Reading an antibody interface on a DUF721 domain-containing protein

The target, a DUF721 domain-containing protein from a candidate division Zixibacteria bacterium: MAREPEKIGGLIAGYLDKLGFSSRLGKQEAVLHWSEIVGPRIAQETQAVRIDGDTLVVKVTQAAWRQQLSFLKGELLAKLDSKLEKGCIKDIRFI

The starting antibody Fv: VH: EVQLQQSGPELEKPGASVKISCMASGYTLTMYEMNWVKQSNGKSLEWIGNILLNIGNTRYNQKFKDKATLTVDKSSSTAYMQLKSLTSEDSAVYYCARTRIGFDDSHYFDYWGQGTSVTVSS VL: DIVMTQSPATLSVTPGDRVSLSCRASQSVSRYLHWYQQKSHESPRLLIKYASQSVIPSRFSGSGSGSDFTLSINSVEPEDVGVYYCQNAISSVYTFGSGTKLEIK

Backbone model:
């Protein structure tokens, strides 16, 4: 899945951008590049698993880390906006 | 103002254990890890490990996992490091220092405790 | 572990000199490198974060990325005497260089 979209993604992304579909590809970048976006410390405790609408679903390895990550949600959303197309991800749900 | 206040000097015999403390004040602890750093011979710096103050989660440098145990008392905002089975090679100054959990403004030691000298006599 | 190699071990200078301290990582640390100053009988103090971001306006500046880094002191003053350390922050194990001792002739 990830490899094939990357291989043809440039051509498809260019076409989708013209049609206003770039948000969809931006959302997939959040899942595919989660560790790069959040850095090694947070990546050790989390895994981005899917997108539900405009909400990124993130699995957390320890329940106590969900509380810790809620304090970081604003920064996480800002970081996603800086790395992806603005507005792609509007919320994060920790499971 | 941010302060990291460490416990006083320790003089111990080989084979003993010692527990040193670092009391944090002047900031909201929820986003910070407390790190421990060993300074040998007045120069060599080694990272021992850290503990996330809010939840007690720890990370260790593999070199120290059988030597040091990190804990926290959340109610007193105090981190602890216990060193066991002391030898003369454990004689050093030990610092606590904080890092923020985060992204682009994190992972550096912005405030340090004053240091705790541990001397292990032969 | 990423080994941080600093040179020279000791640097003896005259006040007013412009000096450069070297730090080399055994593998790339990107920009995740920080510099500290430790004066005699004091704790280390953060000077430079992320290779080049000065913590306070000062005569200290940092440069480099990847595996080769430099701390520069524009015009050395007597209060700059101390040991300077670089620190790797990219890996799960933070490592420090061996330090460069700066002293005044």
């Amino acid at each position: 899945m990830a490899r094939e979209p990357e291989k043809i993604g440039g051509l498809i992304a260019g076409y989708l951008d013209k049609l206003g579909f770039s948000s969809r590809l931006g959302k997939q970048e959040a899942v595919l590049h989660w560790s790069e976006i959040v850095g090694p410390r947070i990546a050790q405790e989390t895994q981005a698993v899917r997108i539900d609408g405009d909400t990124l679903v993130v699995k957390v390895t320890q329940a106590a880390w969900r509380q810790q990550l809620s304090f970081l949600k604003g920064e996480l959303l800002a970081k996603l906006d800086s790395k992806l197309e603005k507005g792609c991800i509007k919320d994060i749900r920790f499971i | 103002e941010v302060q990291l206040q460490q416990s006083g000097p320790e003089l111990e015999k080989p084979g003993a254990s010692v527990k040193i403390s670092c009391m944090a004040s002047g900031y909201t602890l929820t986003m910070y890890e407390m790190n421990w750093v060993k300074q040998s011979n007045g120069k060599s710096l080694e990272w021992i490990g850290n503990i996330l103050l809010n939840i007690g989660n720890t990370r260790y440098n593999q070199k120290f996992k059988d030597k040091a145990t990190l804990t926290v008392d959340k109610s007193s905002s105090t981190a602890y490091m216990q060193l066991k089975s002391l030898t003369s090679e454990d004689s050093a100054v030990y610092y606590c220092a904080r890092t923020r959990i985060g992204f682009d403004d994190s992972h550096y030691f912005d405030y340090w405790g004053q240091g705790t000298s541990v001397t292990v006599s032969s | 572990d990423i080994v941080m190699t600093q040179s020279p071990a000791t640097l003896s200078v005259t006040p007013g000199d412009r000096v450069s301290l070297s730090c080399r990582a055994s593998q790339s640390v990107s920009r995740y490198l920080h510099w500290y100053q430790q004066k005699s009988h004091e704790s280390p103090r953060l000077l430079i974060k992320y290779a080049s971001q000065s913590v306070i306006p000062s005569r200290f500046s940092g440069s480099g990325s990847g595996s080769d880094f430099t701390l520069s002191i524009n015009s050395v003053e007597p209060e700059d005497v101390g040991v300077y350390y670089c620190q790797n922050a990219i890996s799960s194990v933070y490592t420090f260089g061996s330090g460069t001792k700066l002293e005044i002739k």

The site is mostly helical and takes in target residues Val38 to Gln44, Gln62 to Leu72, and Glu75, Leu76 and Lys79. Numbering is sequential along each chain shown. Antibody residues are labelled heavy-chain or light-chain, and all others belong to the target. Structures and outcomes alike are computed, not measured, with each effect drawn from comparing modelled interfaces. Every design mutates the best one so far, the incumbent, and replaces it only by improving on it.

1. What's the verdict on heavy-chain p.Leu52Ile, p.Ile101Glu, p.Asp104Gln and p.His107Val? Unfavourable, with weaker predicted binding. In the incumbent, heavy-chain Leu52 and Ile101 lie against target Trp65, heavy-chain Asp104 forms a salt bridge with Lys79, and heavy-chain His107 rests on Arg41. The mutant cannot be placed reliably. A charge beside tryptophan and a missing salt bridge are both plausible costs.

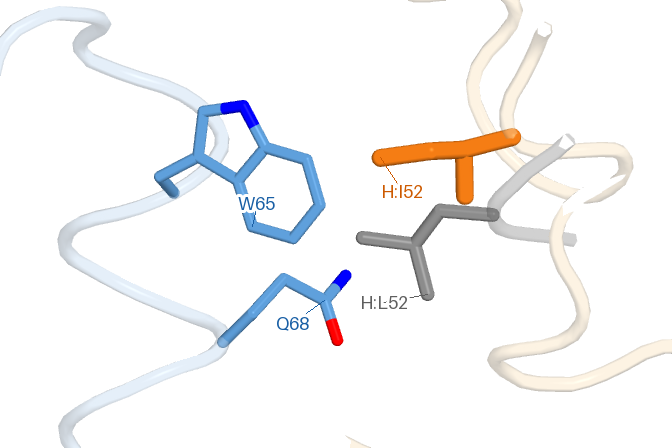
Heavy-chain p.Leu52Ile beside target Trp65 and Gln68, with the old side chain gray, the new one orange and target residues blue. Here and below, any dashes link polar atoms that lie close in one sampled model; some don't hold up in repeat predictions, and the text doesn't count them.

2. Is the version with heavy-chain p.Thr30Ala, p.Arg59Gln, p.Ile101Val and p.Phe103Leu a better binder than the incumbent? No, they're predicted to be on par. Heavy-chain Ala30 keeps the backbone hydrogen bond to Gln68 and adds Phe71, while heavy-chain Gln59 swaps a like-charge approach to Arg41 for a hydrogen bond to Gln44. Heavy-chain Val101 still meets Trp65, but the smaller heavy-chain Leu103 loses Ile42. Gains and losses may cancel.

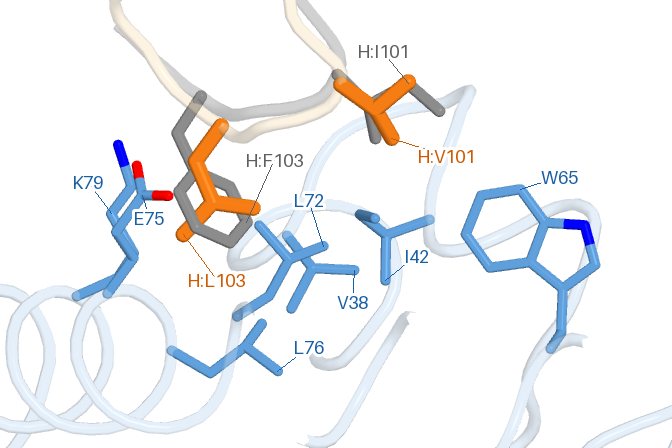
Heavy-chain p.Phe103Leu and p.Ile101Val among target Val38, Ile42, Trp65 and Leu76.

3. Is the variant with heavy-chain p.Arg100Glu, p.Gly102Trp and p.Phe103Asp plus light-chain p.Ser92Met a stronger or weaker binder? Weaker, by prediction, and its position is uncertain. Heavy-chain Arg100 normally pairs with Glu75, and heavy-chain Phe103 nestles among Val38, Ile42, Glu75, Leu76 and Lys79. Acids in their place probably repel Glu75 and suit the greasy patch poorly, though the other mutations may contribute.

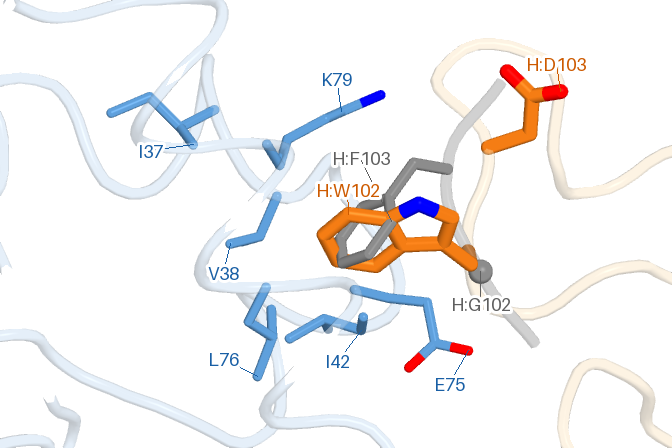
Heavy-chain p.Phe103Asp and p.Gly102Trp near target Val38, Ile42, Glu75 and Leu76.

4. Do heavy-chain p.Glu33Tyr and p.Asp104Gln push affinity up or down? Down, in the prediction. The original acids form salt bridges with Arg41 and Lys79 respectively, and neither replacement is charged. Losing both pairings could explain the drop, but no dependable pose emerges to confirm it.

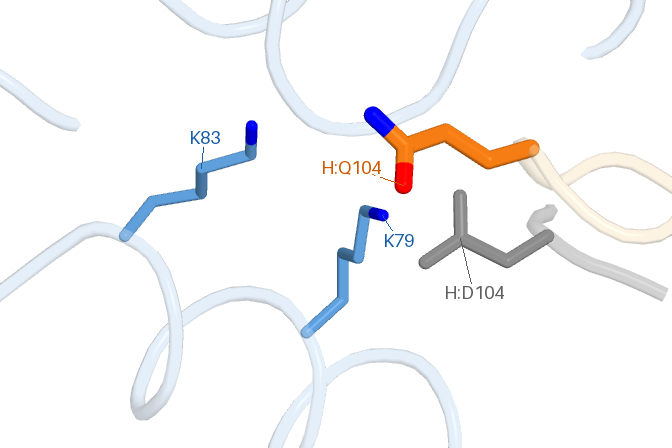
Heavy-chain p.Asp104Gln with target Lys79 and Lys83.

5. What's the verdict on light-chain p.Arg31Tyr? Neutral, with predicted binding essentially unchanged. Neither the arginine nor the tyrosine keeps a lasting contact with the target, so trading a charge for a ring here seems to matter little.

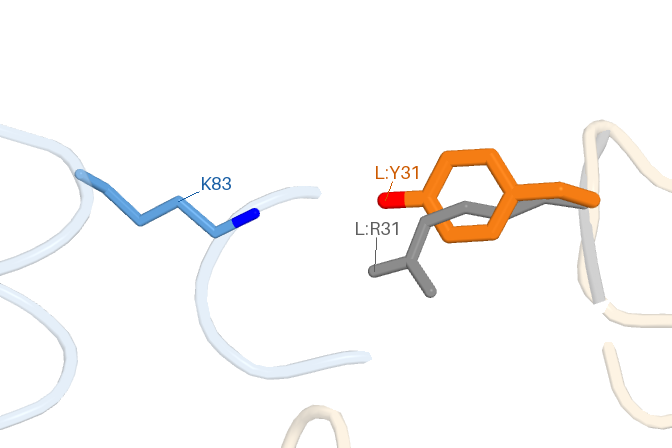
Light-chain p.Arg31Tyr and target Lys83, with the old binder laid onto the new pose.

6. Do heavy-chain p.Arg100Asn and p.Phe103Leu make a better binder? No, the prediction puts them about level with the incumbent. Asparagine cannot reproduce the salt bridge to Glu75, and leucine offers the Val38 patch less surface than phenylalanine. The contacts don't explain the tie, and an unreliable pose makes it weak evidence that either original residue is dispensable.

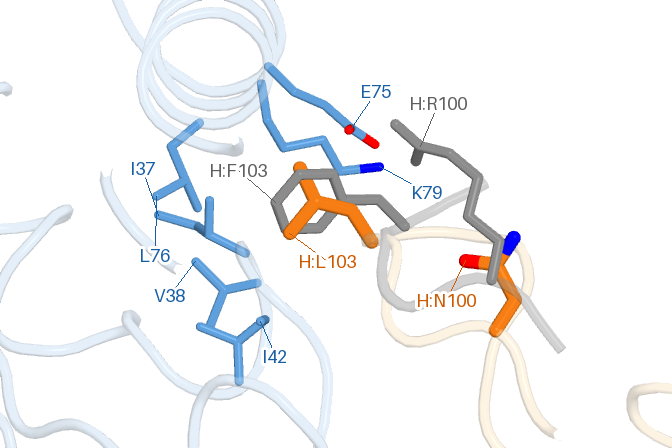
Heavy-chain p.Phe103Leu and p.Arg100Asn near target Val38, Ile42, Glu75 and Lys79.

7. Is binding stronger or weaker with heavy-chain p.Ile55Thr, p.Ile101Tyr and p.Gly102Lys plus light-chain p.Ser92Phe? Weaker, as modelled, with no settled pose. Both original isoleucines touch Trp65, while heavy-chain Gly102 only grazes Ile42 and light-chain Ser92 brushes Gln44. Less hydrophobic cover at one position and added bulk at the others may spoil the fit.

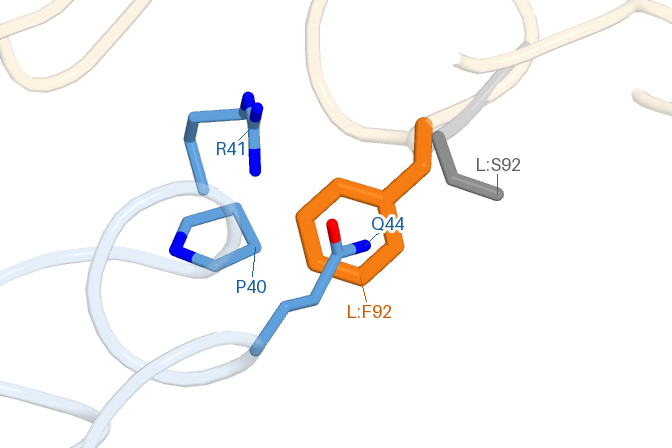
Light-chain p.Ser92Phe near target Pro40, Arg41 and Gln44, with the variant laid onto the earlier design's pose.

8. Which way do heavy-chain p.Leu52Met, p.Asn54Leu and p.His107Glu plus light-chain p.Ser92Pro move affinity? Up, in the prediction, making this the new incumbent. Heavy-chain Leu54 exchanges a hydrogen bond to Gln68 for packing across Gln67, Gln68 and Phe71. Heavy-chain Met52 still covers Trp65 and Gln68, and heavy-chain Ile101 now reaches Gln68 too. Heavy-chain Glu107 only skims Arg41, albeit with a complementary charge, and light-chain Pro92 has no regular partner. Broader packing is a likely reason, though no mutation is isolated.

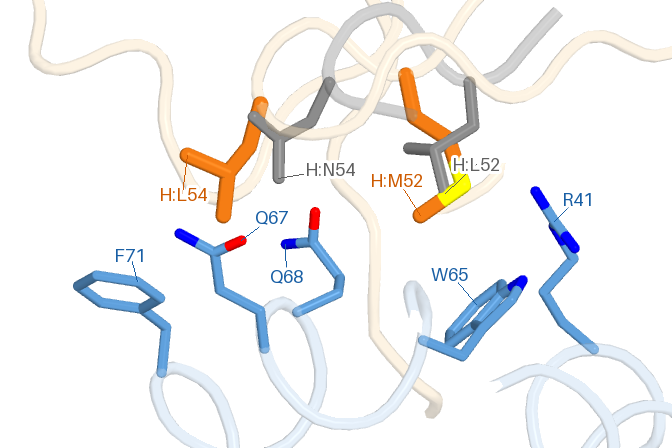
Heavy-chain p.Leu52Met and p.Asn54Leu with target Trp65, Gln67, Gln68 and Phe71.

9. What's the verdict on heavy-chain p.Asn57Asp and p.Gly102Leu? Unfavourable, as binding is predicted to weaken. Heavy-chain Asp57 hydrogen-bonds to Trp65 instead of Gln62. Heavy-chain Leu102 makes only glancing contact with Val38, Ile42, Leu72 and Glu75, and the salt bridge from heavy-chain Arg100 to Glu75 disappears. Bulk in place of glycine may disturb this CDR-H3 loop.

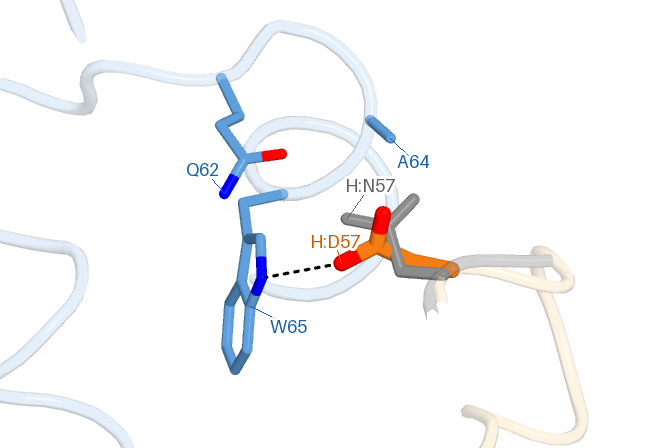
Heavy-chain p.Asn57Asp beside target Gln62, Ala64 and Trp65.

10. Is heavy-chain p.Asn57Gln a better binder than the incumbent? No, their predicted binding is comparable. The longer amide also moves its hydrogen bond from Gln62 to Trp65. That switch seems to cost little by itself, which points suspicion in design 9 toward the leucine or the new negative charge.

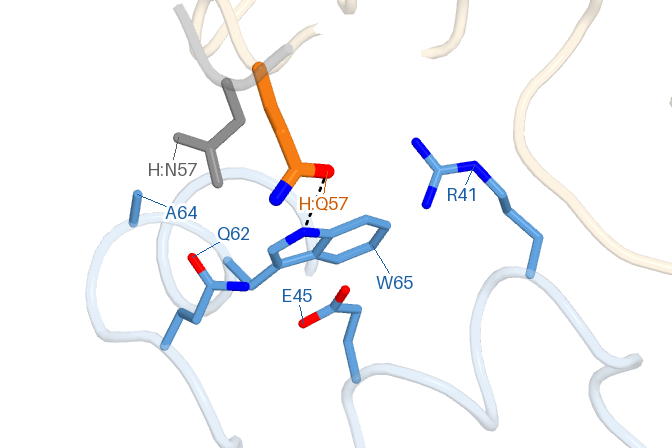
Heavy-chain p.Asn57Gln near target Glu45, Gln62 and Trp65.

11. Do heavy-chain p.Glu33Tyr and p.Gly102Ala give a stronger or weaker binder? Neither, the prediction says. The tyrosine lies against Arg41 in place of the salt bridge, and heavy-chain Asn50 and Met52 also engage that arginine. The alanine makes no persistent contact. Heavy-chain Met31 shifts from Phe71 to Glu75, heavy-chain Asn57 loses Gln62 and heavy-chain Ile101 loses Gln68. The new contacts around Arg41 may offset these losses.

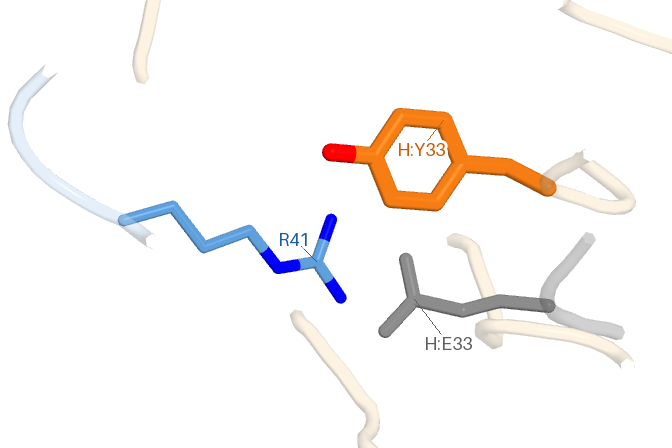
Heavy-chain p.Glu33Tyr with target Arg41.

12. Do heavy-chain p.Met52Asn, p.Leu54Ser, p.Asp104Ile and p.Glu107Asp raise or lower affinity? Predicted affinity moves in neither direction, it seems. Heavy-chain Asn52 hydrogen-bonds to Gln68, while heavy-chain Ser54 gives up most of the leucine's packing. Heavy-chain Ile104 and Phe103 leave Lys79 and form backbone hydrogen bonds to Glu75, and heavy-chain Asp107 only brushes Pro40 and Arg41. The rearranged loop appears to make up for the lost salt bridge.

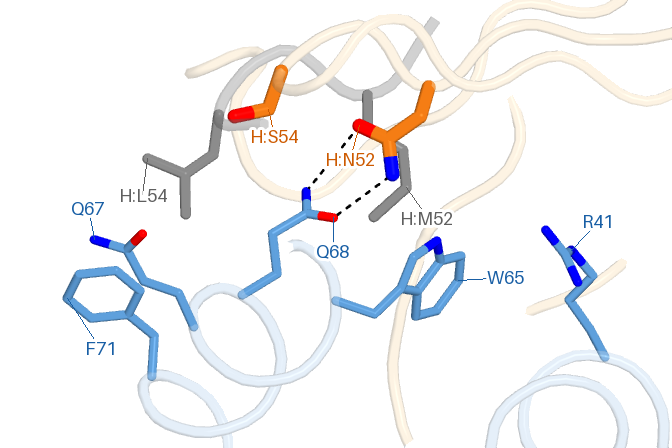
Heavy-chain p.Met52Asn and p.Leu54Ser with target Trp65, Gln67, Gln68 and Phe71.

13. What's the verdict on heavy-chain p.Met52Asn with light-chain p.Ile90Tyr? Favourable: predicted binding improves, and both mutations join the incumbent. The asparagine again trades packing for a hydrogen bond to Gln68, now with heavy-chain Leu54 still in place. The tyrosine just reaches Pro40, where isoleucine had no steady hold, and light-chain Pro92 settles against Gln44. Either mutation could supply the gain.

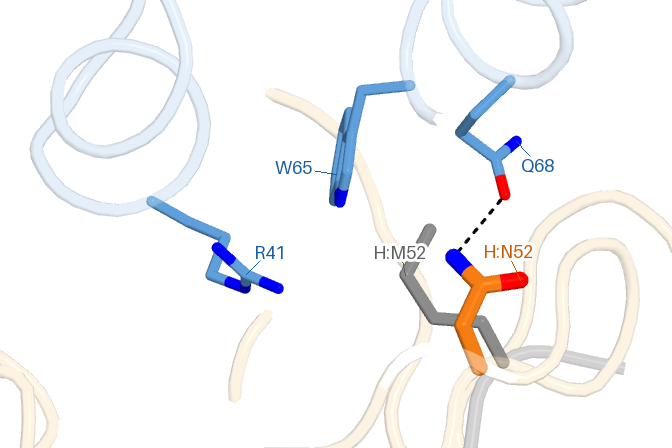
Heavy-chain p.Met52Asn near target Arg41, Trp65 and Gln68.

14. Does the version with heavy-chain p.Asn52Val and p.Asn57Phe bind better? No, it is predicted to match the incumbent. Hydrogen bonds to Gln68 and Gln62 give way to valine against Trp65 and Gln68, and phenylalanine against Glu45, Gln62 and Trp65. Around this tryptophan, nonpolar contact can apparently stand in for polar bonds.

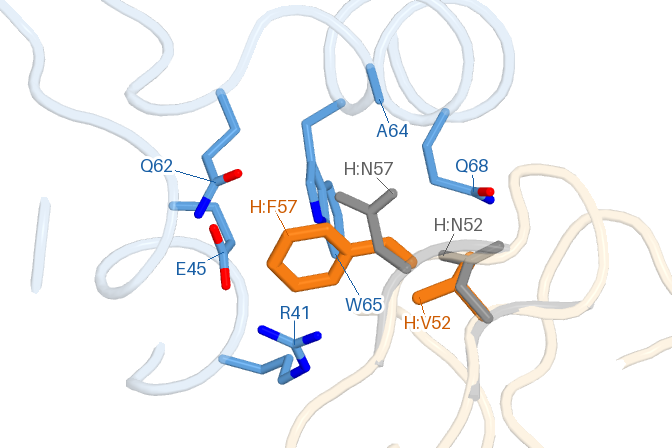
Heavy-chain p.Asn57Phe and p.Asn52Val among target Glu45, Gln62, Trp65 and Gln68.

15. Is the light-chain p.Ser30Lys variant a stronger or weaker binder? Stronger, by prediction, so it becomes the incumbent. The mutation adds a positive charge to CDR-L1, but neither serine nor lysine consistently touches the target. The contacts leave this gain unexplained.

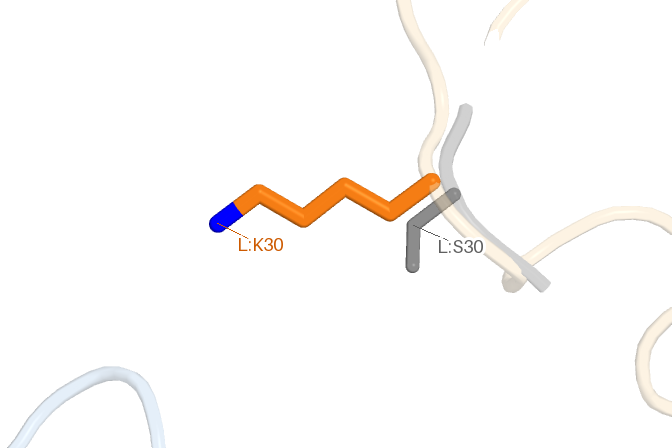
Light-chain p.Ser30Lys, with no target residue close enough to be drawn.

16. Does heavy-chain p.Ile55Thr push affinity up or down? Sharply down, in the prediction. Isoleucine spans Ala64, Trp65 and Gln67, whereas the shorter, more polar threonine keeps only Ala64. This lone mutation is good evidence that hydrophobic reach matters here, and it may also have contributed to the loss in design 7.

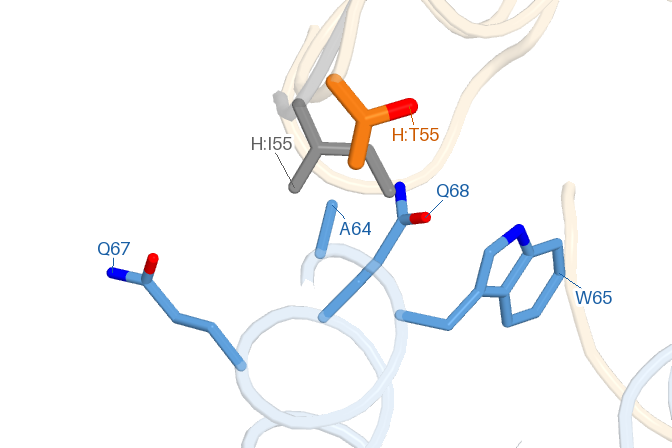
Heavy-chain p.Ile55Thr with target Ala64, Trp65, Gln67 and Gln68.

17. What's the verdict on heavy-chain p.Asn52Thr and p.Ile101Val? Very unfavourable, with much weaker predicted binding. Threonine loses the hydrogen bond to Gln68 and only skirts nearby residues, while valine keeps Trp65 but lets go of Gln68. Heavy-chain Leu54 also loses Gln67, and heavy-chain Phe103 loses Lys79, despite some new contacts elsewhere. The same valine is tolerated in design 2, so the threonine, or the combined loosening around Gln68, is the likelier cause.

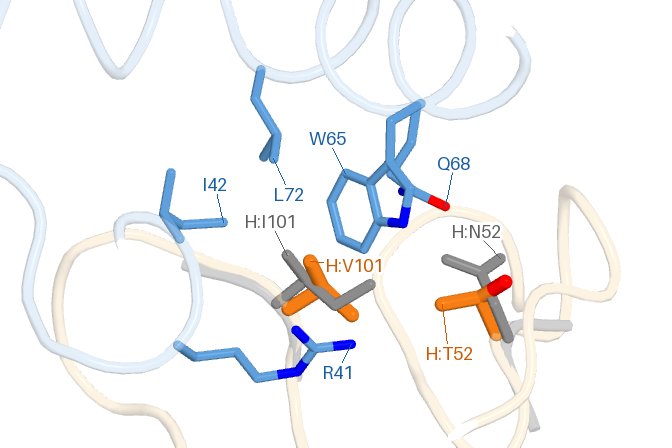
Heavy-chain p.Ile101Val and p.Asn52Thr near target Trp65, Gln68 and Leu72.

18. Do heavy-chain p.Asn52Ser and p.Asp104Asn plus light-chain p.Tyr32Leu and p.Pro92Leu make a better binder? No, a far poorer one is predicted. Heavy-chain Ser52 preserves the bond to Gln68, but heavy-chain Asn104 abandons Lys79 for Pro40. Light-chain Leu32 loses the tyrosine's contact with Pro40, although light-chain Leu92 reaches it. Hydrogen bonds from heavy-chain Arg59 to Gln44 and heavy-chain Glu107 to the Arg41 backbone also vanish, suggesting a wider shift that no one mutation can be blamed for.

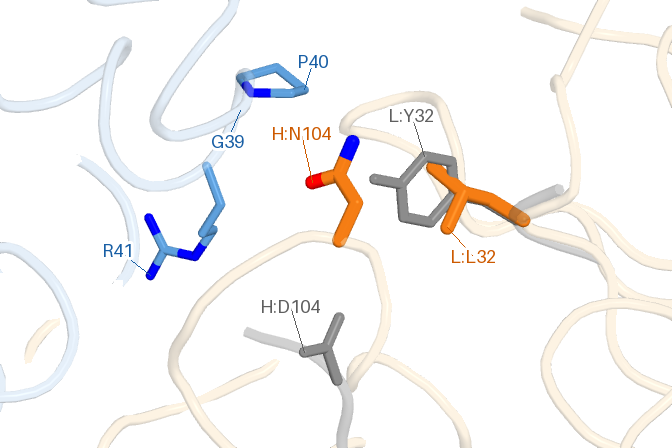
Heavy-chain p.Asp104Asn and light-chain p.Tyr32Leu near target Gly39, Pro40 and Arg41, with the old binder laid onto the new pose.

The best overall is design 15, predicted to bind far better than the start, with moderate confidence in its modelled interface. It carries heavy-chain p.Leu52Asn, p.Asn54Leu and p.His107Glu, and light-chain p.Ser30Lys, p.Ile90Tyr and p.Ser92Pro.

Its sequence is: VH: EVQLQQSGPELEKPGASVKISCMASGYTLTMYEMNWVKQSNGKSLEWIGNINLLIGNTRYNQKFKDKATLTVDKSSSTAYMQLKSLTSEDSAVYYCARTRIGFDDSEYFDYWGQGTSVTVSS VL: DIVMTQSPATLSVTPGDRVSLSCRASQSVKRYLHWYQQKSHESPRLLIKYASQSVIPSRFSGSGSGSDFTLSINSVEPEDVGVYYCQNAYSPVYTFGSGTKLEIK

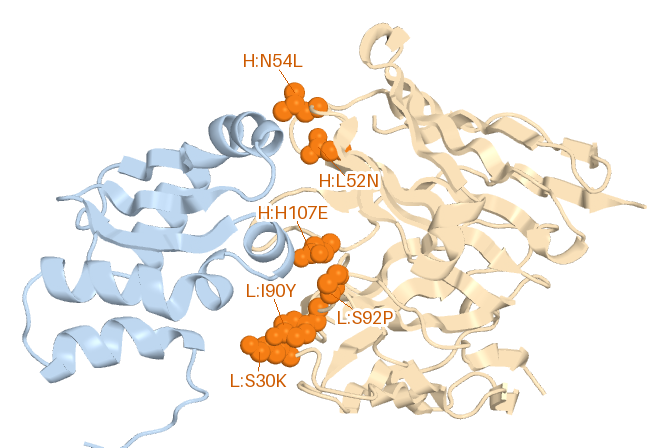
The whole final complex, with the target pale blue, the binder pale orange and side chains that differ from the start as orange spheres.

What does this target want? The predictions favor hydrophobic cover from Ala64 to Leu72, supplied by heavy-chain Met31, Leu54, Ile55 and Ile101, with the clearest evidence for heavy-chain Ile55. Gln68 accepts either a hydrogen bond or firm packing from heavy-chain position 52, and heavy-chain position 57 tolerates an amide or an aromatic ring. The patch of Val38, Ile42 and Leu76 suits a large nonpolar side chain such as heavy-chain Phe103.

Around these patches, the best model pairs opposite charges: heavy-chain Glu33 with Arg41, heavy-chain Arg100 with Glu75, and heavy-chain Asp104 with Lys79, though each pairing is absent from some design that holds level. Heavy-chain Glu107 also engages Arg41, while light-chain Tyr32, Tyr90 and Pro92 cover Pro40 and Gln44. Light-chain Lys30 is favored for reasons the contacts don't reveal.

The predictions argue most directly against threonine at heavy-chain position 55. More tentatively, since these mutations come in groups, they disfavor threonine at heavy-chain position 52, anything much larger than alanine at heavy-chain position 102, acids at heavy-chain positions 100, 101 and 103, and a neutral amide in place of heavy-chain Asp104.